User: The target is small ribosomal subunit protein bS6c from Florideophyceae.

Target sequence: MNLNQYEIIYILKPDVTEAVNLELVNSYKSLLKKNGGQNIVVQHRGRRHLSYNISQYYDGIYVQVNYESNGSLVGIIEKSMRFNENILRYLTVKKS

Starting binder: MYRVIDVEYDEEKNEYYLTFENDKGKEARIKAKVVEEDGEFYVKFFIVTDEGDIELYDVPLESEEDAIIEIVDYVGPLAEDLANYYDNQ

A model of the two together, with the target as the first chain:
Amino acid sequence: MNLNQYEIIYILKPDVTEAVNLELVNSYKSLLKKNGGQNIVVQHRGRRHLSYNISQYYDGIYVQVNYESNGSLVGIIEKSMRFNENILRYLTVKKS
Amino acid sequence: MYRVIDVEYDEEKNEYYLTFENDKGKEARIKAKVVEEDGEFYVKFFIVTDEGDIELYDVPLESEEDAIIEIVDYVGPLAEDLANYYDNQ
């Protein structure tokens, strides 16, 4: 089965601590590895002002994760993010 | 209500293709084109239809790599634009 390249951007509530942020990154890396994700790269994009408010938040903490996998992993990680109370929004882009 | 269900990137054209779906299963599409003019970057949003692309608006970028940040931020407004366009036909 051919691997595709994916990029996910997720936005955390601005009051999330650095410790909680790192815990989430590690949790998502483990989830990806467990389910066959490869070449996982995390980039912290920092705290930024939201161009469009989400649930009364004006800022967010942006994290970017690039990974390679089959298409079924996208649903798994997105479901995990959907139910995380610290995540305001996420978006997955298929790059190849 | 439209929700984004798929996003693909075309590196050759520097364009993102966003597919939205409403509660009734109707699909609609947005194109986000990253452009540079006079040393400045912005992303242009379009509604993609069978009869051609309908220009919505431009969003300025501090750098080319910030395109995805603005696209993520604008998913909500774009969903509203799609609803307004198709619900008023």

All structures and effects discussed here come from a prediction model, and real binding may differ.

Were the binder to carry E8M and I69T, how would it fare? Its strand residue E8 grazes target V93 and K94, and its helix residue I69 packs against target R45 and Y62.

Model: Likely worse than the starting design, which remains the parent. T69 keeps Y62 and hydrogen bonds to target R48 but loses the R45 packing, while M8 changes little. The new bond may not repay the lost nonpolar surface.

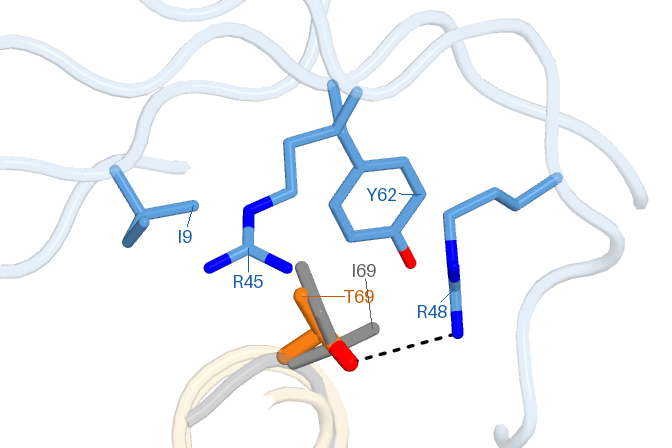
Binder mutation I69T near target I9, R45, R48 and Y62, with the old side chain gray, the new one orange and target residues blue. Here and below, any dashes link polar atoms that lie close in one sampled model; the text goes by what most predictions agree on, which may be fewer bonds.

User: In the helix, E65 brushes target R45 and E80 has no steady contact. Is my colleague right that E65Q with E80R binds more poorly than the parent?

Model: No, predicted binding is comparable, and the parent stays. Q65's backbone hydrogen bonds to R45, and R80 just reaches target Y52. Neither glutamate appears essential.

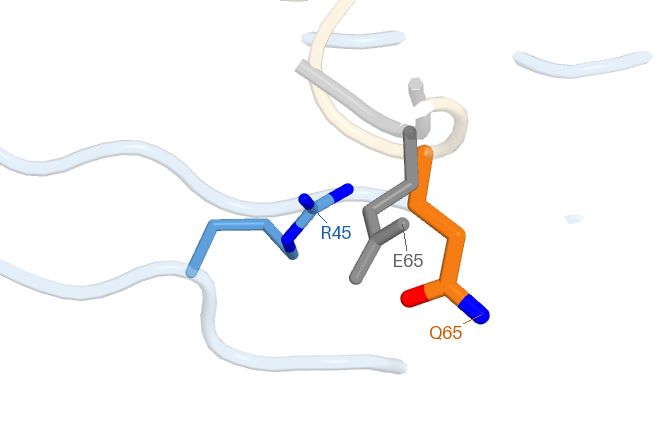
E65Q beside target R45.

User: Helix residue V72 packs against target I9, I11, R89 and L91, its backbone bonding to R89, while I71 skims L91. True or false: I71V with V72I favors binding.

Model: True, as predicted, and this mutant becomes the parent. I72 keeps those contacts and adds target Y90, while V71 still skims L91. The extra methyl at 72 may fill this largely hydrophobic patch better, though either mutation could be responsible.

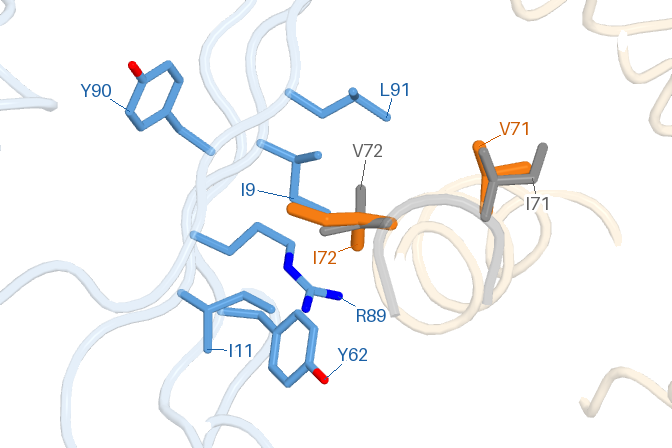
V72I and I71V with target I9, I11, Y62, R89, Y90 and L91.

User: How would D66E with G76A fare? In the helix, D66 forms salt bridges with target R45 and R48, and G76 lies at the edge of target R89.

Model: Likely on par with the parent, which is retained. E66 keeps both bridges and A76 adds little, although I72's backbone bond to R89 disappears. The arginines seem to accept either length of acidic side chain.

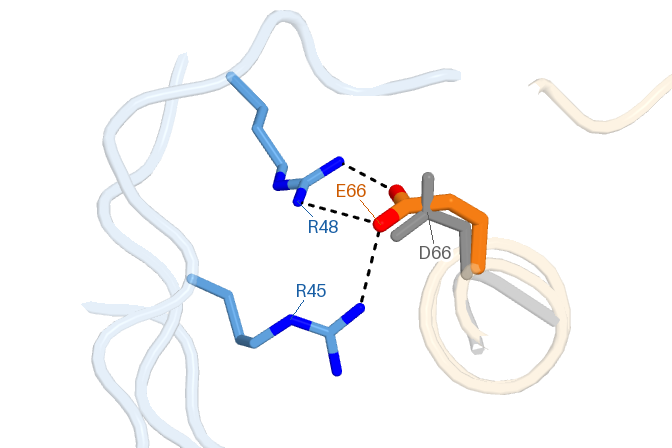
D66E facing target R45 and R48.

User: I72 occupies the hydrophobic patch, and D73 hydrogen bonds to target S51 and Y62. My colleague expects I72N with D73N to weaken binding. Does it?

Model: Yes, the prediction is far worse. N73 keeps bonds to both partners, but N72 bonds to the backbone of target I9 and retains packing only with L91. Binder E70 also loses target S51. A polar amide probably suits the patch poorly, and losing the charge at 73 may contribute.

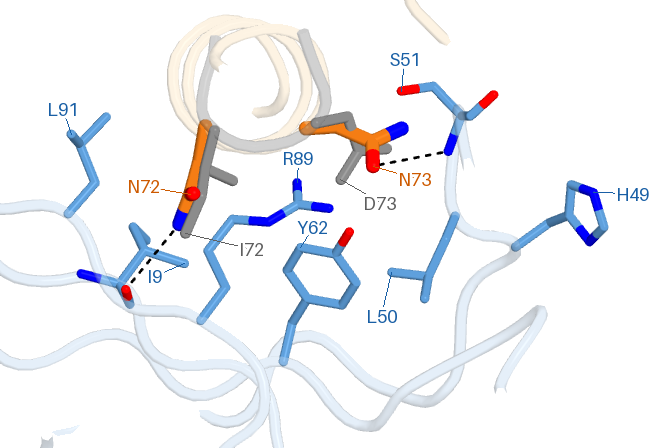
D73N and I72N among target I9, S51, Y62, R89 and L91.

User: V7, in the first strand, packs against target L91 and V93 and pairs backbones with K94; E8 makes only glancing contact. True or false: V7I with E8Q favors binding.

Model: False; it is expected to disfavor binding strongly. Both residues keep their contacts, but binder V4 loses L91. A larger residue at 7 might nudge the strand away, though so small a change hardly explains the drop.

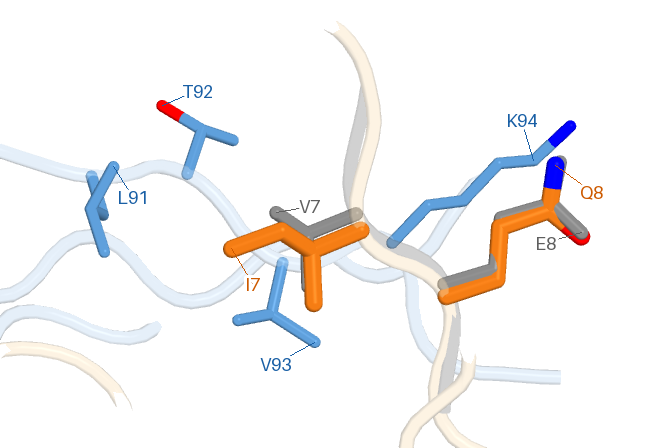
V7I and E8Q along target L91, T92, V93 and K94.

User: What if the binder carries I72M, in the hydrophobic patch, and G76I, where glycine scarcely meets target R89?

Model: Likely far worse than the parent. M72 keeps the same partners and I76 packs against target L91, but binder V4 and V7 both lose L91, and D73 loses its bond to the target S51 backbone. The new side chains may displace their neighbors from L91.

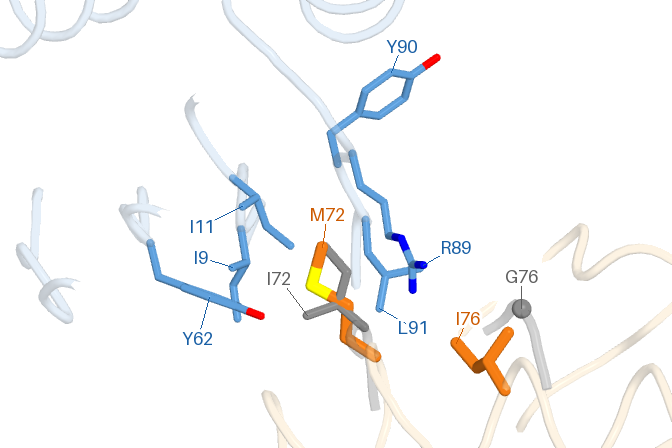
I72M and G76I near target I9, I11, R89, Y90 and L91.

User: D66 pairs with target R45 and R48, and E70 hydrogen bonds to target S51. Is D66V with E70R weaker, as my colleague thinks?

Model: Yes, it is predicted to be. V66 only brushes R48 and R70 only brushes S51. Binder E62 picks up a salt bridge to R48, apparently too little to compensate. Removing two acids and adding a positive charge probably suits this arginine-bearing surface badly.

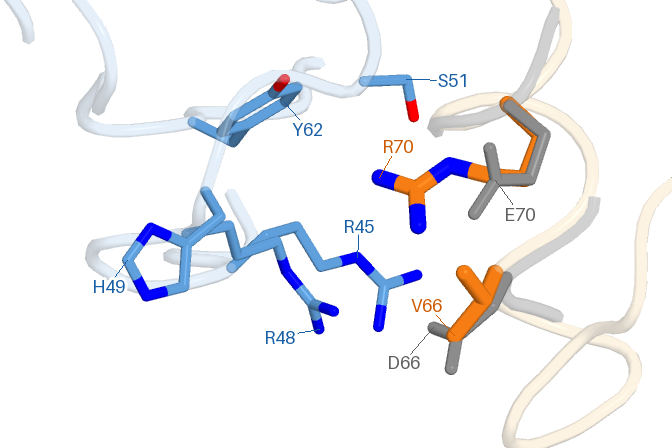
D66V and E70R near target R45, R48, H49, S51 and Y62.

User: True or false: I72Y with D73L favors binding. These replace the isoleucine on the hydrophobic patch and the aspartate bonded to target S51 and Y62.

Model: False; the predicted outcome is far worse. The model cannot place this binder reliably, so there are no contacts to interpret. Tyrosine may be too bulky, and leucine's side chain cannot make aspartate's hydrogen bonds.

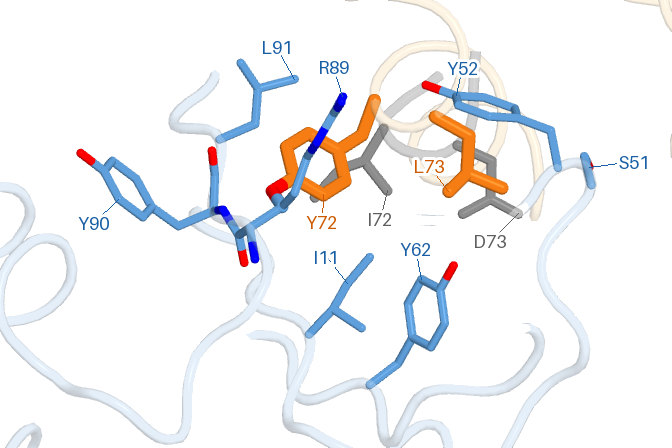
I72Y and D73L with target I11, S51, Y62, R89 and L91.

User: How would V7F with I68V compare? V7 rests on target L91 and V93, and helix residue I68 on target I9.

Model: Likely far worse. F7 adds target T92 and V68 keeps I9, but binder I72 loses target I11 and Y90, and binder V75 loses L91. The ring may wedge the helix away from the target's sheet.

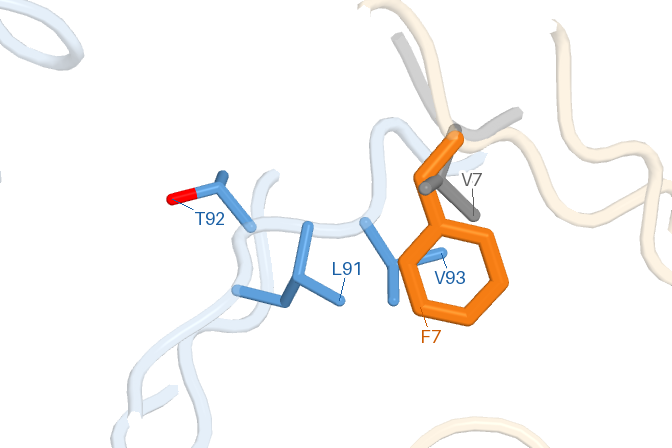
V7F against target L91, T92 and V93.

User: E8 lightly touches target V93 and K94, while D73 bonds to target S51 and Y62. My colleague suspects E8D with D73P binds more poorly. Is that so?

Model: Yes, according to the prediction. D8 grazes only K94. P73 packs against target Y52 and makes a backbone bond to R89, but the aspartate's bonds are gone, as is binder D66's bridge to R45. Proline may also distort the helix.

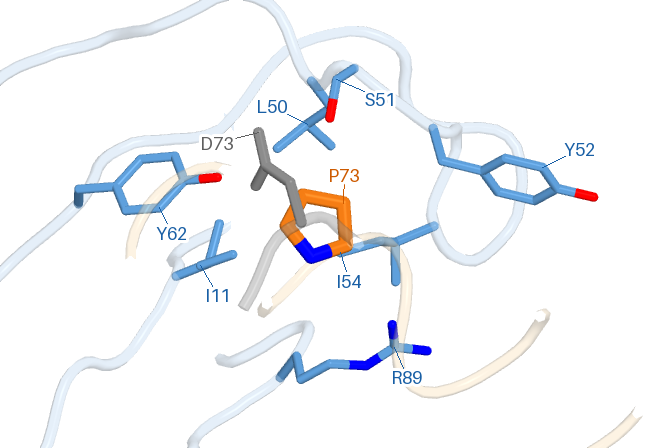
D73P near target S51, Y52, Y62 and R89.

User: D73 holds target S51 and Y62, and P77, further along the helix, leans on target Y52. True or false: D73R with P77Y favors binding.

Model: False; it is expected to disfavor binding. R73 bonds to the target H49 backbone and, through its own backbone, to S51, but loses Y62. Y77 packs against S51 and Y52 and bonds to S51, while binder E70 and Y74 lose contacts with that loop. The new bonds apparently cannot replace the network around a compact aspartate.

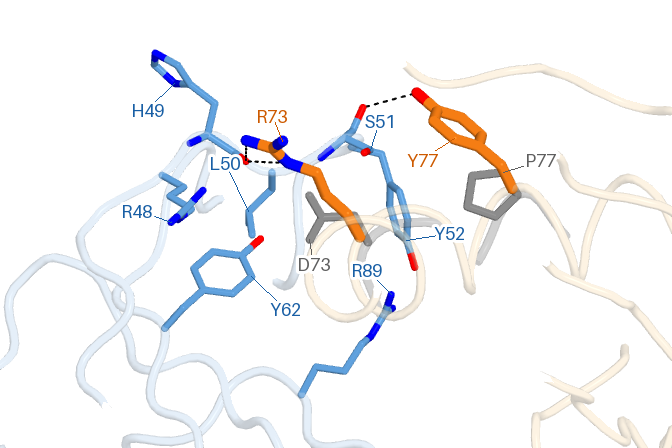
D73R and P77Y near target H49, S51, Y52 and Y62.

User: Suppose the binder carries E65Y and G76Y. In the parent, E65's backbone bonds to target R45, and G76 hardly reaches target R89. How does it fare?

Model: Likely level with the parent, which stays. Y65 keeps the backbone bond, and Y76 packs against R89. There seems to be room at both positions, so size at 76 alone probably does not explain the I72M, G76I result.

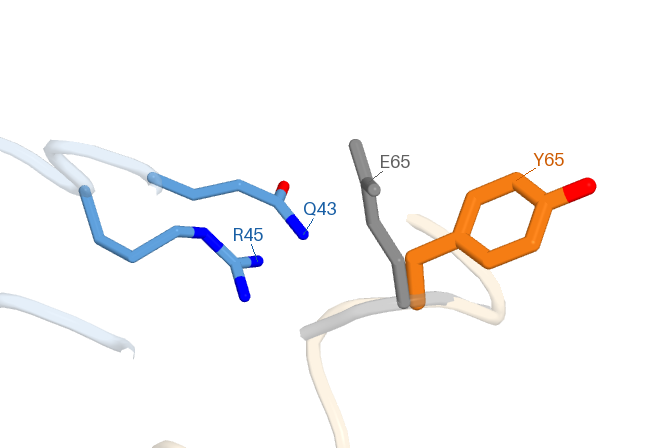
E65Y beside target Q43 and R45.

User: Is my colleague right that E8K with E65Q binds more poorly? E8 skirts target V93 and K94, and E65 has its backbone bond to target R45.

Model: No, computed binding is comparable, and the parent is unchanged. Both sets of contacts persist. Tolerance of a charge reversal at 8 suggests that the partner mutations drove the earlier losses involving that position.

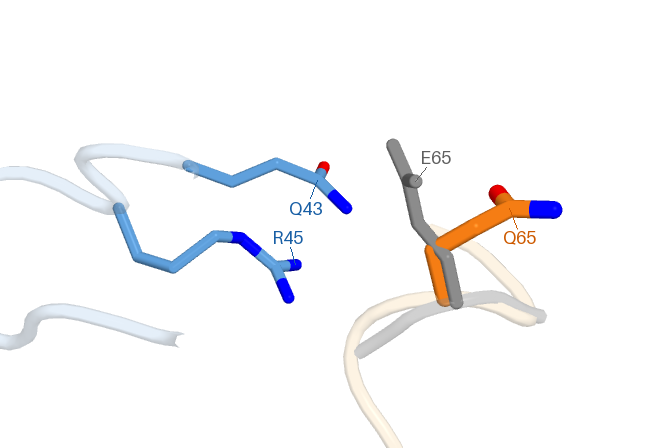
E65Q with target Q43 and R45.

User: True or false: D66S with I72L favors binding. D66 bridges target R45 and R48, and I72 covers the hydrophobic patch.

Model: False; predicted binding is weaker. S66 has no steady contact, and binder E62 again takes up R48. L72 keeps the packing and adds target Y62, but lacks the backbone bond to R89. The missing salt bridges are a plausible cause, as with D66V, though leucine's shape may matter too.

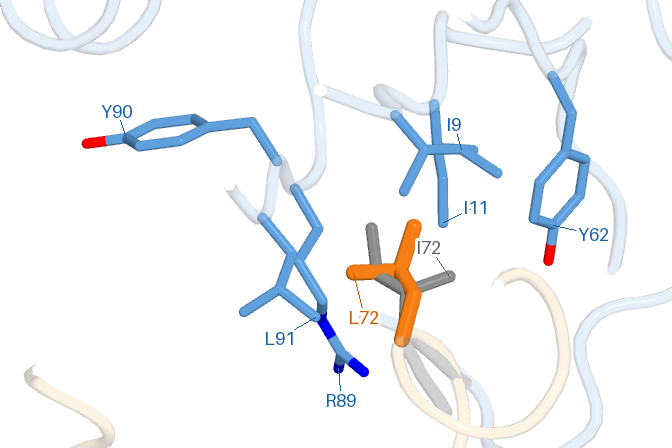
I72L among target I9, I11, Y62, R89, Y90 and L91.

User: How would V7I with Y57W fare? V7 sits on target L91 and V93, and Y57, in the fifth strand, just touches target Y52.

Model: Likely far worse. W57 has no steady contact, and I7 keeps valine's contacts while binder V4 again loses L91. The same pattern in both V7I mutants points to position 7, where even one added methyl seems too much.

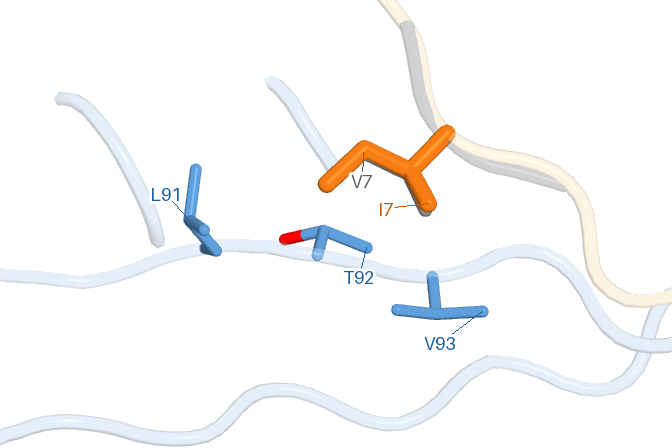
V7I beside target L91, T92 and V93.

User: V7 packs against target L91 and V93, and V71 grazes L91. Does V7Y with V71I weaken binding, as my colleague believes?

Model: Yes, and by a large predicted margin, with no trustworthy placement of the binder. Since the starting design already has I71, tyrosine at 7 is the likelier cause, consistent with a tight space there.

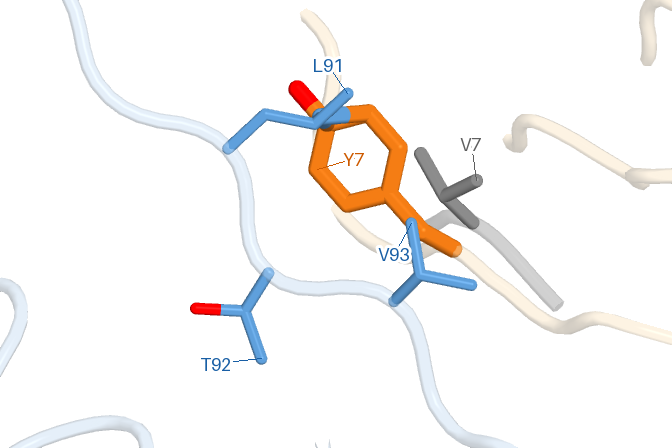
V7Y with target L91, T92 and V93.

User: Strand residue D6 has no steady contact, and I72 packs against target I9, I11, R89, Y90 and L91. True or false: D6E with I72V favors binding.

Model: False; binding is expected to be about unchanged, so the parent stays. E6 also makes no steady contact, and V72 gives up only Y90. Valine appears adequate here, which cautions against crediting the earlier gain to V72I alone.

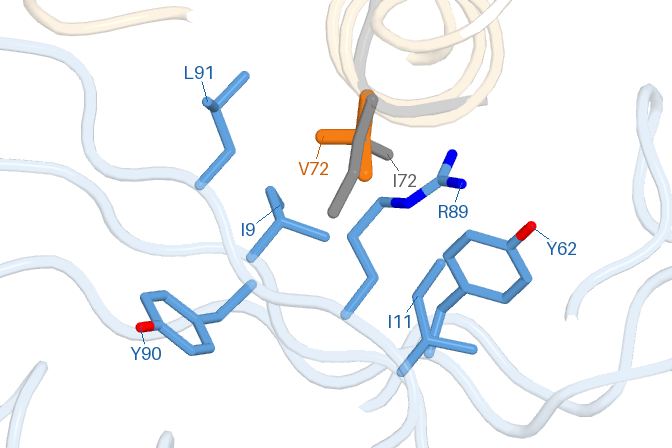
I72V among target I9, I11, Y62, R89, Y90 and L91.

User: Were the binder to carry D10S and E65S, how would it fare? D10, in the first strand, has no steady contact, and E65 bonds to target R45 through its backbone.

Model: Likely better, and this mutant becomes the parent. S65 keeps that bond and adds a side-chain hydrogen bond to R45. S10 brushes target S96, and binder E11 now pairs backbones with S96. The small hydroxyl and the extended strand pairing may both help, but their effects cannot be separated.

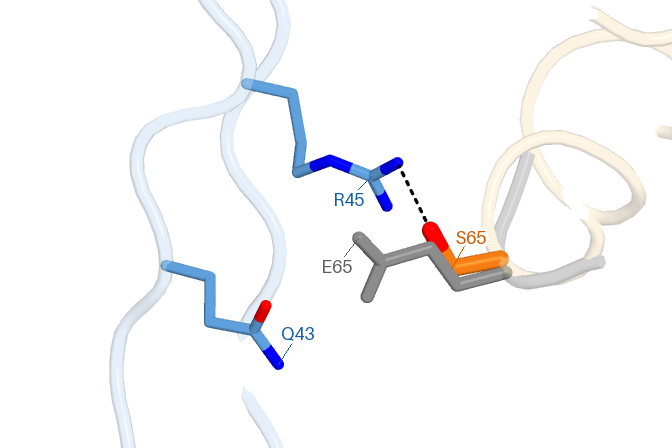
E65S beside target Q43 and R45.

User: Which design is best overall, and what does this target want from a binder?

Model: The best predicted design carries D10S, E65S, I71V and V72I. It ranks above the start, and its interface is modelled with confidence.

Final binder: MYRVIDVEYSEEKNEYYLTFENDKGKEARIKAKVVEEDGEFYVKFFIVTDEGDIELYDVPLESESDAIIEVIDYVGPLAEDLANYYDNQ

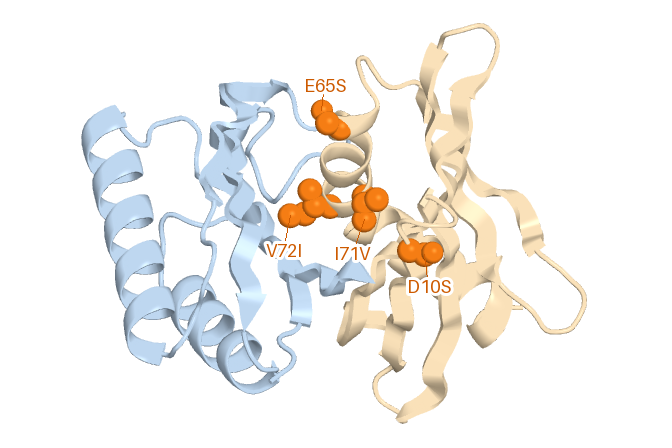
The whole final complex, with the target pale blue, the binder pale orange and side chains that differ from the start as orange spheres.

The predictions favor a binder strand that pairs with target K94 and S96 through the backbones of V7, Y9 and E11, with valine at 7 against target L91 and V93. On the helix, they favor isoleucine or valine at 72 for the patch around target I9, I11 and L91, and isoleucine at 69 against target R45 and Y62. Around this core, they favor aspartate at 73 for target S51 and Y62, glutamate at 70 for S51, an acid at 66 for target R45 and R48, and possibly serines at 10 and 65. Binder positions 6, 8 and 80 seem permissive, and 76 accepts alanine or tyrosine.

Because the mutations come in pairs, individual preferences remain inferences. The predictions argue most strongly against enlarging residue 7, putting asparagine, methionine or tyrosine at 72, or loosening the packing around target L91, and they also discourage giving up the acids at 66 and 73.